# Reviewing a minibinder against a TetR-type protein

The target is an HTH tetR-type domain-containing protein from the Terrabacteria group.

Target sequence: MPKLVNYEERRRELALAAWRVIRRDGVEGASVREVAREAGLSTGSLRHYFRSQPELLTFAMRHVMERVERRAAGVPRPAEPLEAAKVVLAELLPLDEERRAENEVWVAFVARAMVDAPLAALRDEAYDRLRGACARWITELRPAGADEERVLETERLFGLIDGLAVHAAMRPGLATPDLLSAVLENHLEQLVQAKPTGTAGEP

Starting binder sequence: NELIEELKELAKEIKEIKPDNLFQAHYVKRQIYYALFEAMREGIDTEEAKEKIREEIKKYREEHPDASKDVKEALKSIEAYLEAM

This is the structural model for those sequences.
């Protein structure tokens, strides 16, 4: 269906325009009117694709999620599980300009989702996917771990990645790419070195 | 090629990593990763540059057997990148 393909391609272009406006002016600045202006369209033309700001923001955020997932799936993976986790999970942190732009949109979206029910549903979906990825990596990195240990380490890794992303958006001069990388990788290294039974010492 | 020259410069930066400077080590490691990944995407032959990086890592380990755990782990990560790309 050529007409349907062009429609969805246009929606993706508009999501990218919304992304640029959110990054520049925040979520509040990403009205249908402002995104139309950014895309070089009339407000009426944009409303052919998105009837409301929440619909536009939801689509824009799904686009960001798809970009991150596609990129993470495409990274060359070292054979050793620890090294593979490092390169794959780094795609979730703002370690370069592209990832920083994605992270800024994500943090702005999450803040807005606290008061916007349609956006909250998507935020919860995104968090479930991130937690699920963390759980799979914990299993890969600690195959002998007990179920209770896996739950705790999953939540710890999930919270670490989410917290680093927030710090990078709020305090970019302090939460630098090198610091983010070091914190993530040090944590993963400690996970692999920790003993699977009882209380483990620091690695 | 600009990526090959960048990789060769990064190889030289390995020997400048201070044995206890985790941020410097992470910076060099990340720059090598990005340059290798970009070169792979463009189909650029990096085998000569990779061999220079391996040589510098070997020399660094000989000169700094007391390097910190963080620096040692960064060198291992670089080696893993060379094999994956």
């Amino acid at each position: 269906m050529p007409k349907l393909v062009n429609y969805e391609e246009r929606r993706r272009e508009l999501a990218l325009a919304a992304w640029r406006v959110i990054r520049r002016d925040g979520v509040e600045g990403a009205s249908v009117r402002e995104v139309a202006r950014e895309a070089g369209l009339s407000t009426g033309s944009l409303r052919h694709y998105f009837r409301s700001q929440p619909e536009l923001l939801t689509f824009a955020m799904r686009h960001v999620m798809e970009r991150v997932e596609r990129r993470a799936a495409g990274v060359p993976r070292p054979a050793e599980p620890l090294e593979a986790a490092k390169v794959v999970l780094a795609e979730l942190l703002p370690l370069d300009e592209e990832r920083r732009a994605e992270n800024e949109v994500w943090v702005a979206f999450v803040a807005r989702a606290m008061v916007d029910a349609p956006l909250a549903a998507l935020r919860d979906e995104a968090y479930d996917r991130l937690r699920g990825a963390c759980a799979r990596w914990i299993t890969e990195l600690r195959p002998a771990g007990a179920d209770e240990e896996r739950v705790l380490e999953t939540e710890r890794l999930f919270g670490l990645i989410d917290g680093l992303a927030v710090h990078a958006a709020m305090r970019p001069g302090l939460a630098t790419p090198d610091l983010l990388s070091a914190v993530l990788e040090n944590h993963l290294e400690q996970l692999v070195q920790a003993k699977p039974t009882g209380t483990a010492g620091e690695p | 090629n600009e990526l090959i020259e960048e990789l060769k410069e990064l190889a030289k930066e390995i020997k400048e990593i201070k044995p206890d400077n985790l941020f410097q080590a992470h910076y060099v490691k990340r720059q090598i990763y990005y340059a290798l990944f970009e070169a792979m995407r463009e189909g650029i032959d990096t085998e000569e540059a990779k061999e220079k990086i391996r040589e510098e890592i070997k020399k660094y380990r000989e000169e700094h057997p007391d390097a910190s755990k963080d620096v040692k782990e960064a060198l291992k990560s670089i080696e893993a990148y060379l094999e994956a790309m």

All structures here are computer models, and every effect on binding is predicted from them rather than measured.

## The two binding helices

The first mutant combines Phe23→Val and Arg30→Gln on binder helix 2 with Glu73→Gln on helix 4. In the starting parent, Phe23 rests against target Asp178, Leu179 and Ala182, Arg30 forms a salt bridge with target Asp178, and Glu73 lies near target Glu83 and Glu189. Carrying these mutations, the modelled complex appears far less stable than the parent's. The binder finds no reliable placement, so no single mutation can be blamed, and the parent stays.

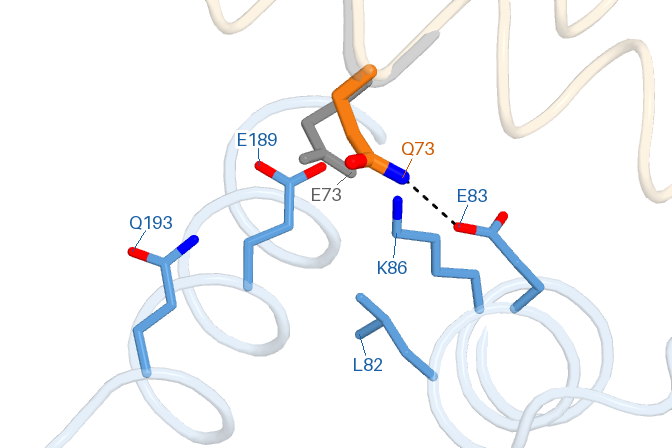
Glu73→Gln, with the old side chain in gray, the new in orange, and target residues including Glu83, Lys86 and Glu189 in blue. Only one of the repeated predictions is pictured each time, with dashes for its possible hydrogen bonds; some don't hold up in repeat predictions, and the text doesn't count them.

The next mutant changes that same Phe23 along with Phe37, which lies against target Val75 and Pro76. Phe23→Leu with Phe37→Arg — predicted call: better. Leu23 retains contact with target Asp178. Arg37 keeps the old packing and adds a salt bridge to target Glu91, which may outweigh its closeness to target Arg99, although the two mutations are not tested separately. This mutant becomes the parent.

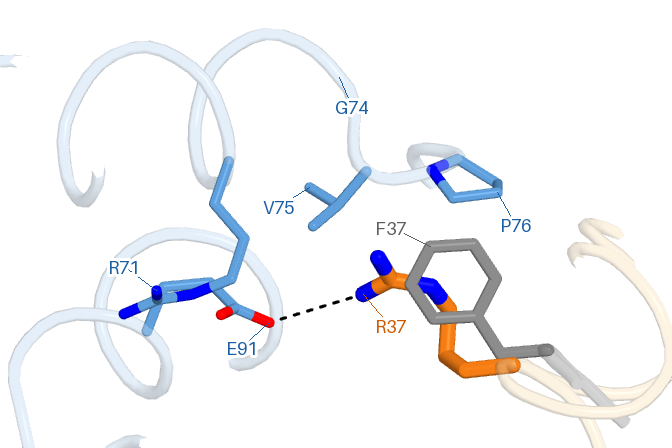
Phe37→Arg beside target Val75, Pro76 and Glu91.

Tyr27→Lys, Arg30→Val and Glu73→Ser come together. Tyr27 touches target Asp178, Arg30 pairs with that aspartate and hydrogen-bonds to the backbone of target Leu95, and Glu73 still faces the target's glutamates. Seemingly, this mutant's predicted affinity is higher than the parent's. Lys27 only grazes target Asp178, Val30 packs against target Leu95, and Ser73 hydrogen-bonds to target Lys86 and Glu189. Exchanging charge repulsion for hydrogen bonds plausibly helps offset the lost salt bridge. All three mutations are carried forward.

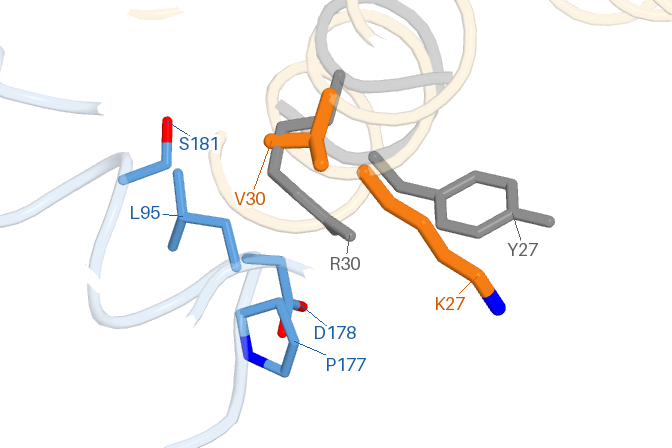
Arg30→Val and Tyr27→Lys with target Leu95, Pro177, Asp178 and Ser181.

## Along the target helix bearing Glu185 and Glu189

Lys29→Arg alters a binder residue that forms a salt bridge with target Glu185. With the parent as the baseline, it sharply lowers predicted affinity. No dependable bound arrangement emerges. Since the charge is unchanged, the site may need lysine's compact, flexible tip rather than arginine's broad guanidinium group.

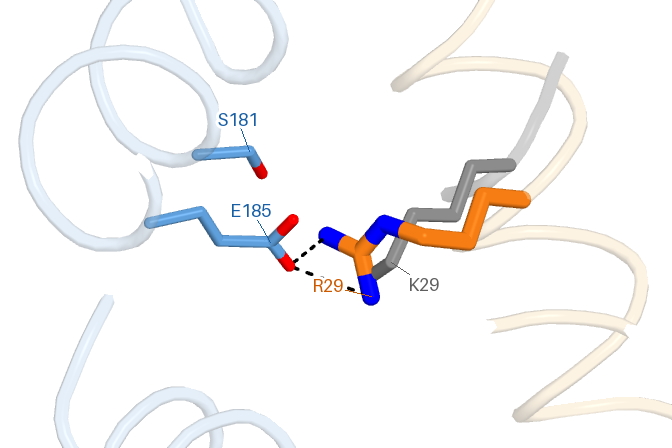
Lys29→Arg near target Ser181 and Glu185.

On binder helix 4, Lys69→His and Ser73→Arg replace hydrogen-bonding residues: Lys69 reaches target Gln193, and Ser73 reaches target Lys86 and Glu189. What the pair does, basically, is greatly reduce predicted binding. The model cannot place the binder with confidence. Arginine might crowd the space that serine fits and repel target Lys86, but the histidine could also contribute.

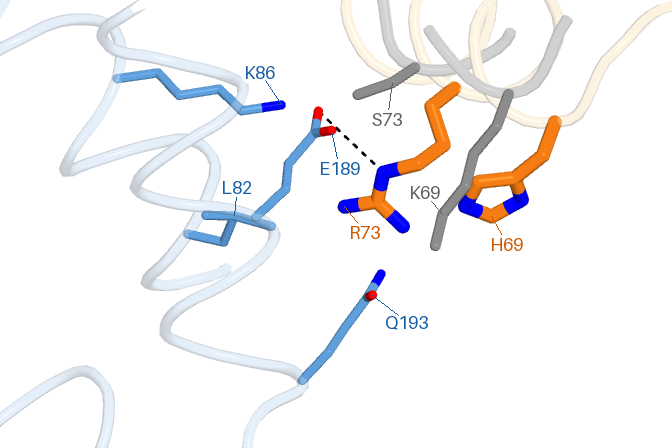
Ser73→Arg and Lys69→His with target Lys86, Glu189 and Gln193.

## The target's proline loop and the face of binder helix 2

Ala84→Met enlarges a binder residue lying against target Pro76 and Pro78. With this mutation, the computed complex appears less stable than the parent's. Met84 adds contact with target Arg77, but its neighbors give ground: Ser77 loses its hydrogen bond to target Lys86, Ala80 leaves target Glu83, and Met85 leaves target Pro76. The extra bulk probably props helix 4 away from the surface.

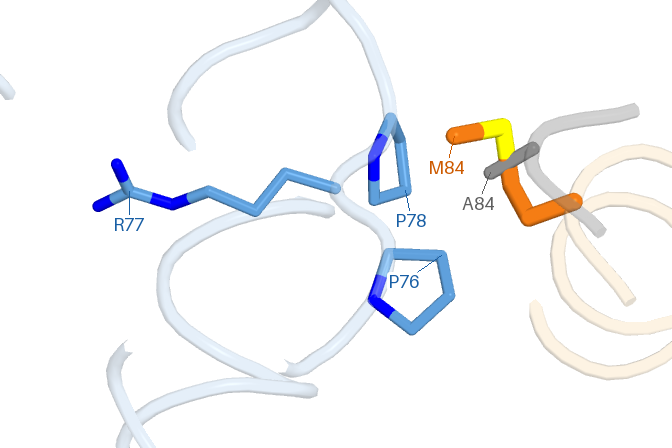
Ala84→Met against target Pro76, Arg77 and Pro78.

Along binder helix 2, Leu23 now touches target Asp178 and Leu179, Tyr34 covers target Leu95, Asp96 and Arg99, and Arg37 pairs with target Glu91. Leu23→His, Tyr34→Gln and Arg37→Met — predicted call: far worse. There is no trustworthy complex to inspect. Giving up aromatic packing and a salt bridge while making position 23 more polar may weaken the whole face.

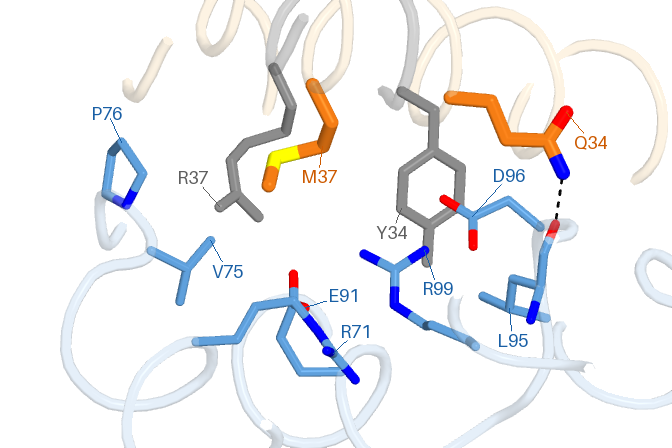
Tyr34→Gln and Arg37→Met with target Val75, Glu91, Leu95, Asp96 and Arg99.

Leu23→Lys, made alone, puts a positive charge where the binder's leucine meets target Asp178 and Leu179. This mutant's predicted affinity seems far lower than the parent's, and its position on the target is uncertain. Despite the nearby aspartate, the site appears to value nonpolar packing above a possible charge pair.

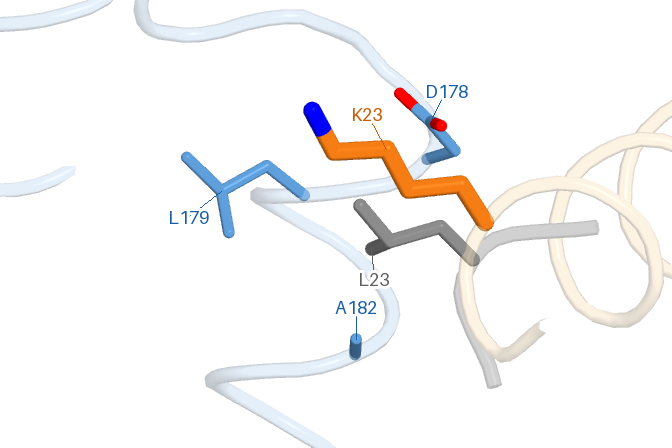
Leu23→Lys near target Asp178, Leu179 and Ala182.

Met40→Glu and Ala84→Leu change binder residues that both touch target Pro76, with Ala84 also meeting target Pro78. Measured against the parent in the model, the pair lowers predicted affinity by a wide margin. Glu40 makes no lasting contact, while Leu84 spans target Pro76, Arg77 and Pro78. A carboxylate is probably a poor partner for a proline ring, and leucine may repeat the crowding suspected for Met84.

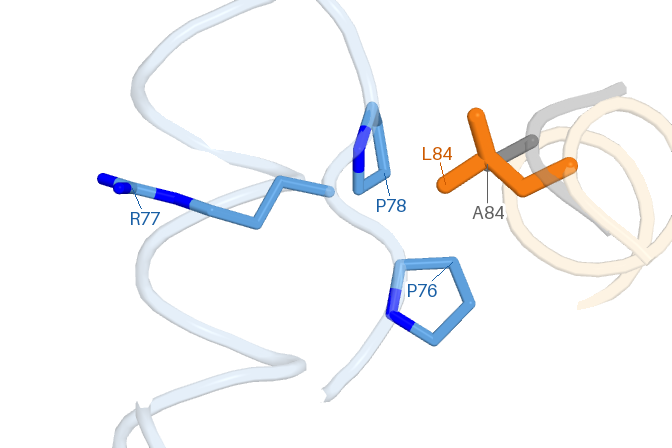
Ala84→Leu beside target Pro76, Arg77 and Pro78.

## Around target Lys86 and Val87

Lys76→Arg, Ser77→Lys and Tyr81→Val all fall on binder helix 4. Lys76 forms a salt bridge with target Glu80, Ser77 hydrogen-bonds to target Glu83 and Lys86, and Tyr81 leans on target Val87. Basically, these mutations cut predicted binding severely. No convincing binding geometry remains. Possible causes include a long cation next to target Lys86 and reduced cover for target Val87.

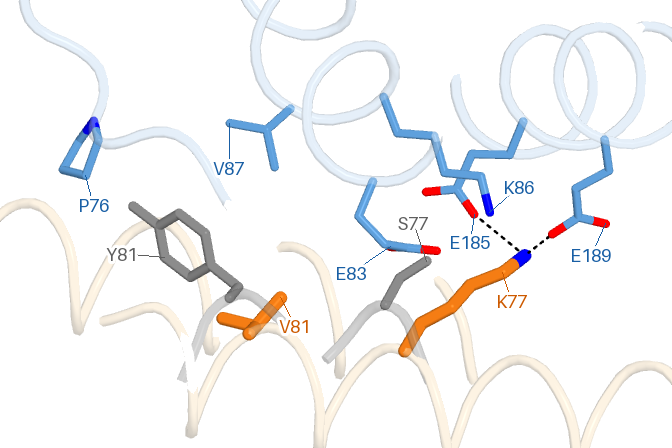
Ser77→Lys and Tyr81→Val with target Pro76, Glu83, Lys86 and Val87.

Arg41→Lys changes a binder residue with no persistent target contact, while Tyr81→Thr shortens the side chain over target Val87. Carrying both, the modelled complex appears less stable than the parent's. Lys41 also stays clear of the target, and Thr81 scarcely reaches target Val87. Lost aromatic packing is the likelier explanation, though it is not isolated.

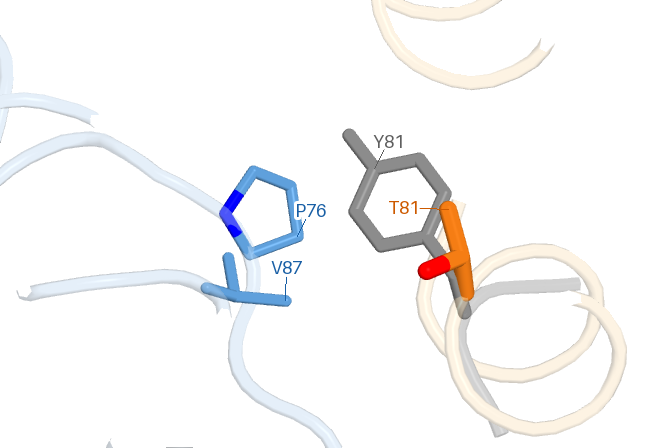
Tyr81→Thr near target Pro76 and Val87.

## The patches at target Asp178 and Glu91

Binder His26 nestles among target Asp178, Ser181, Ala182 and Glu185, hydrogen-bonding to the serine. Lys27 brushes target Asp178, and Ser73 bonds to target Lys86 and Glu189. His26→Ile, Lys27→Arg and Ser73→His — predicted call: much worse. The binder's placement is too uncertain to show new contacts. Isoleucine cannot supply histidine's side-chain hydrogen bond, and a ring may fit poorly at position 73, so either could be costly.

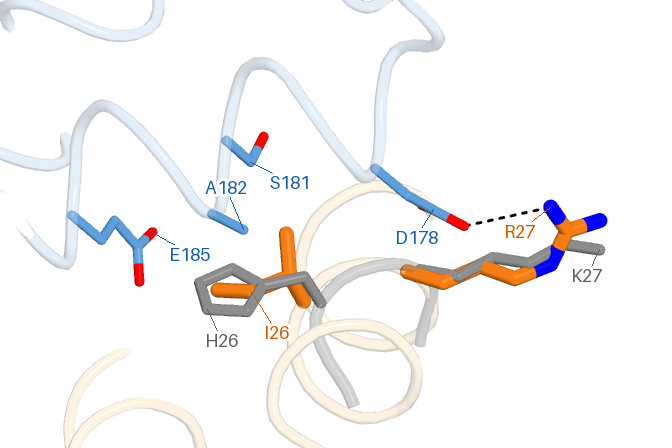
His26→Ile and Lys27→Arg with target Asp178, Ser181, Ala182 and Glu185.

Leu23→Met and Arg37→Tyr replace the binder's leucine on target Asp178 and Leu179 and its arginine on target Val75 and Glu91. Seemingly, this mutant's computed affinity falls far below the parent's. It yields no well-defined complex. Tyrosine cannot form the salt bridge, which may account for part of the loss, and flexible methionine may pack less well than leucine.

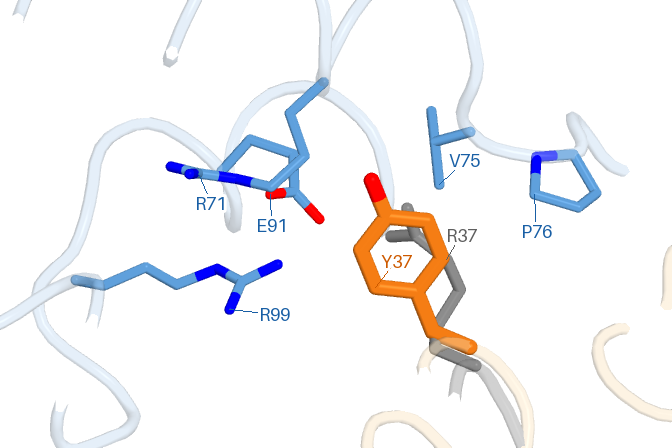
Arg37→Tyr among target Val75, Pro76, Glu91 and Arg99.

## The ends of the interface

Met85→Val changes the binder's C-terminal residue, which rests on target Pro76. With the parent as the baseline, the mutation raises predicted affinity. Val85 still meets that proline, Arg37 regains contact with it, and Ala84 now touches target Arg77, although Tyr33 loses a hydrogen bond to target Glu91. The shorter hydrophobic side chain may let the binder settle closer to the loop. Val85 joins the parent.

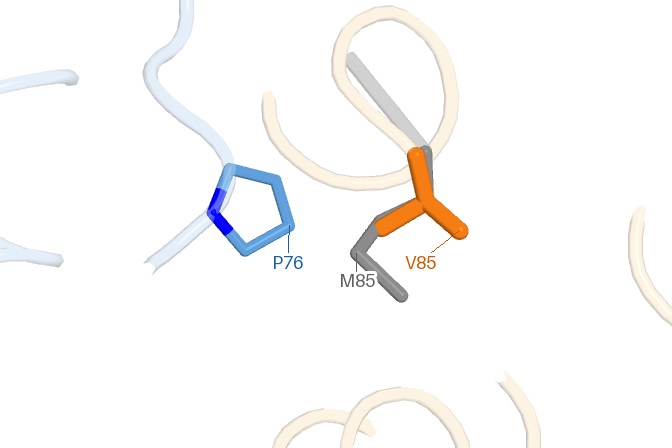
Met85→Val against target Pro76.

Leu23→Val shortens the binder side chain that touches target Asp178 and Leu179. What it does, basically, is greatly reduce predicted binding. Val23 reaches only the aspartate. Farther along, Lys29 loses a hydrogen bond to target Ser181 and Arg37 slips off target Pro76. Valine is shorter than leucine and less favorable in a helix, so it may disturb how all of helix 2 sits.

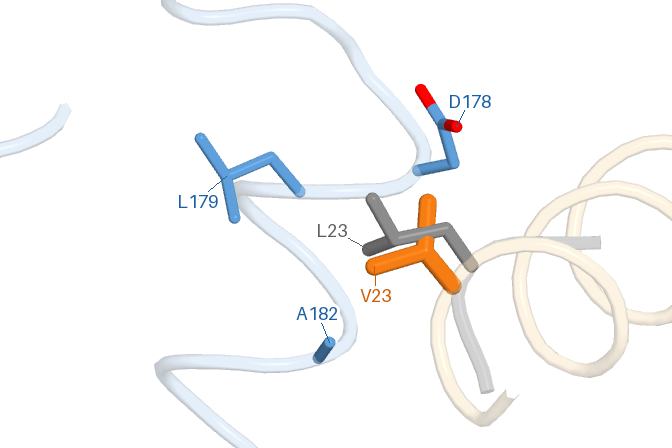
Leu23→Val with target Asp178, Leu179 and Ala182.

Leu23→Tyr, Arg37→Gln and Lys76→Asn change that same leucine and the binder's salt-bridge partners for target Glu91 and Glu80, respectively. With these mutations, the predicted complex appears less stable than the parent's. Tyr23 covers target Asp178, Leu179 and Ala182, Gln37 hydrogen-bonds to target Glu91 and Arg99, and Asn76 has no consistent partner. The new contacts probably fail to repay the lost salt bridges and Arg37's packing on the loop.

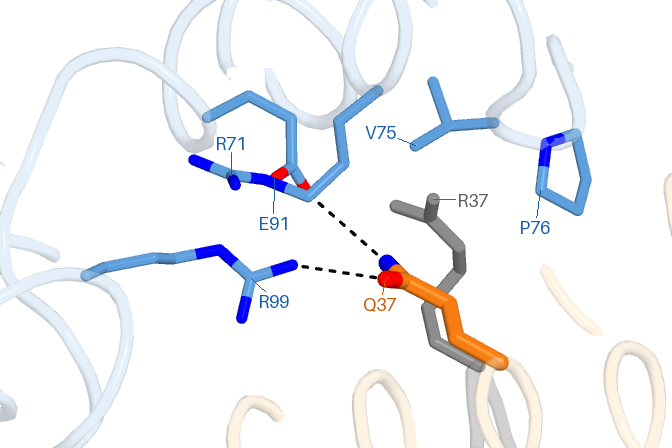
Arg37→Gln near target Val75, Pro76, Glu91 and Arg99.

At the rim, binder Leu22 and Lys69 make only glancing contact with target Ala182 and Gln193, respectively. Leu22→Lys with Lys69→Tyr — predicted call: far worse. Lys22 skims target Asn186, and Tyr69 hydrogen-bonds to target Gln193. His26 and Arg37 gain polar contacts, but Arg37 also nears the like charge of target Arg71. Meanwhile, Leu23 leaves target Leu179, Val30 leaves target Leu95, and Lys29 loses its bond to target Ser181. Helix 2 seems to shift into a poorer fit, though which mutation moves it is unclear.

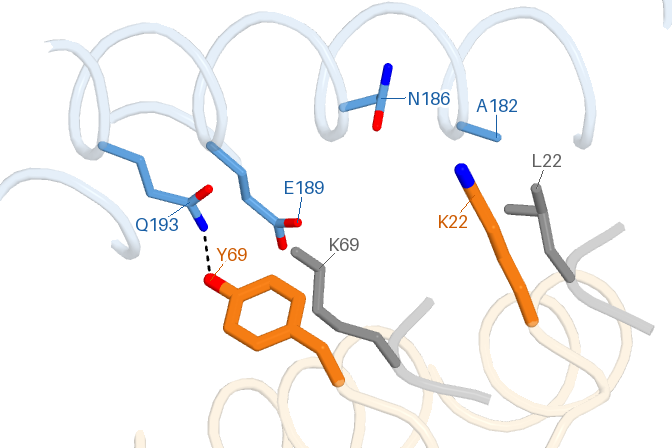
Lys69→Tyr and Leu22→Lys with target Ala182, Asn186, Glu189 and Gln193.

## The interface as a whole

The best design carries Phe23→Leu, Tyr27→Lys, Arg30→Val, Phe37→Arg, Glu73→Ser and Met85→Val. It is predicted to bind far better than the starting binder, and its interface is modelled with confidence.

Final binder sequence: NELIEELKELAKEIKEIKPDNLLQAHKVKVQIYYALREAMREGIDTEEAKEKIREEIKKYREEHPDASKDVKSALKSIEAYLEAV

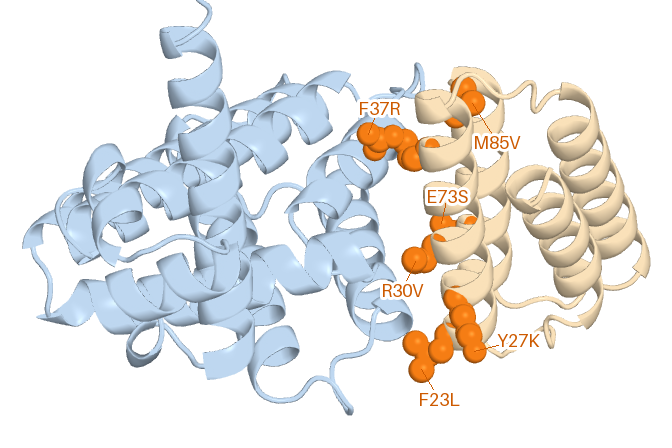
The final complex, with the target in pale blue, the binder in pale orange, and side chains that differ from the start as orange spheres.

On binder helix 2, the predictions favor leucine at position 23 against target Asp178 and Leu179, and lysine at 29 paired with target Glu185. Even the conservative single mutations Leu23→Val and Lys29→Arg fare badly. The favored design also has His26 bonding to target Ser181, Val30 and Tyr34 covering target Leu95, and Arg37 combining loop packing with a salt bridge to target Glu91. Support for these comes only from combined mutations.

On binder helix 4, again judging from combined mutations, the predictions favor small hydrogen-bonding residues at 73 and 77, lysine at 76 facing target Glu80, and an aromatic ring at 81 over target Val87. Around the target's proline loop they favor nonpolar residues of the right size: Met40, Ala84 and Val85, the last two supported by single mutations.

The models argue against lysine at binder position 23 and extra bulk at 84. More tentatively, they argue against acids at 40 or 73, large side chains at 73 or 77, and giving up the salt bridges at 37 and 76. An added contact is not enough to improve predicted binding when it displaces the packing that seats the two helices.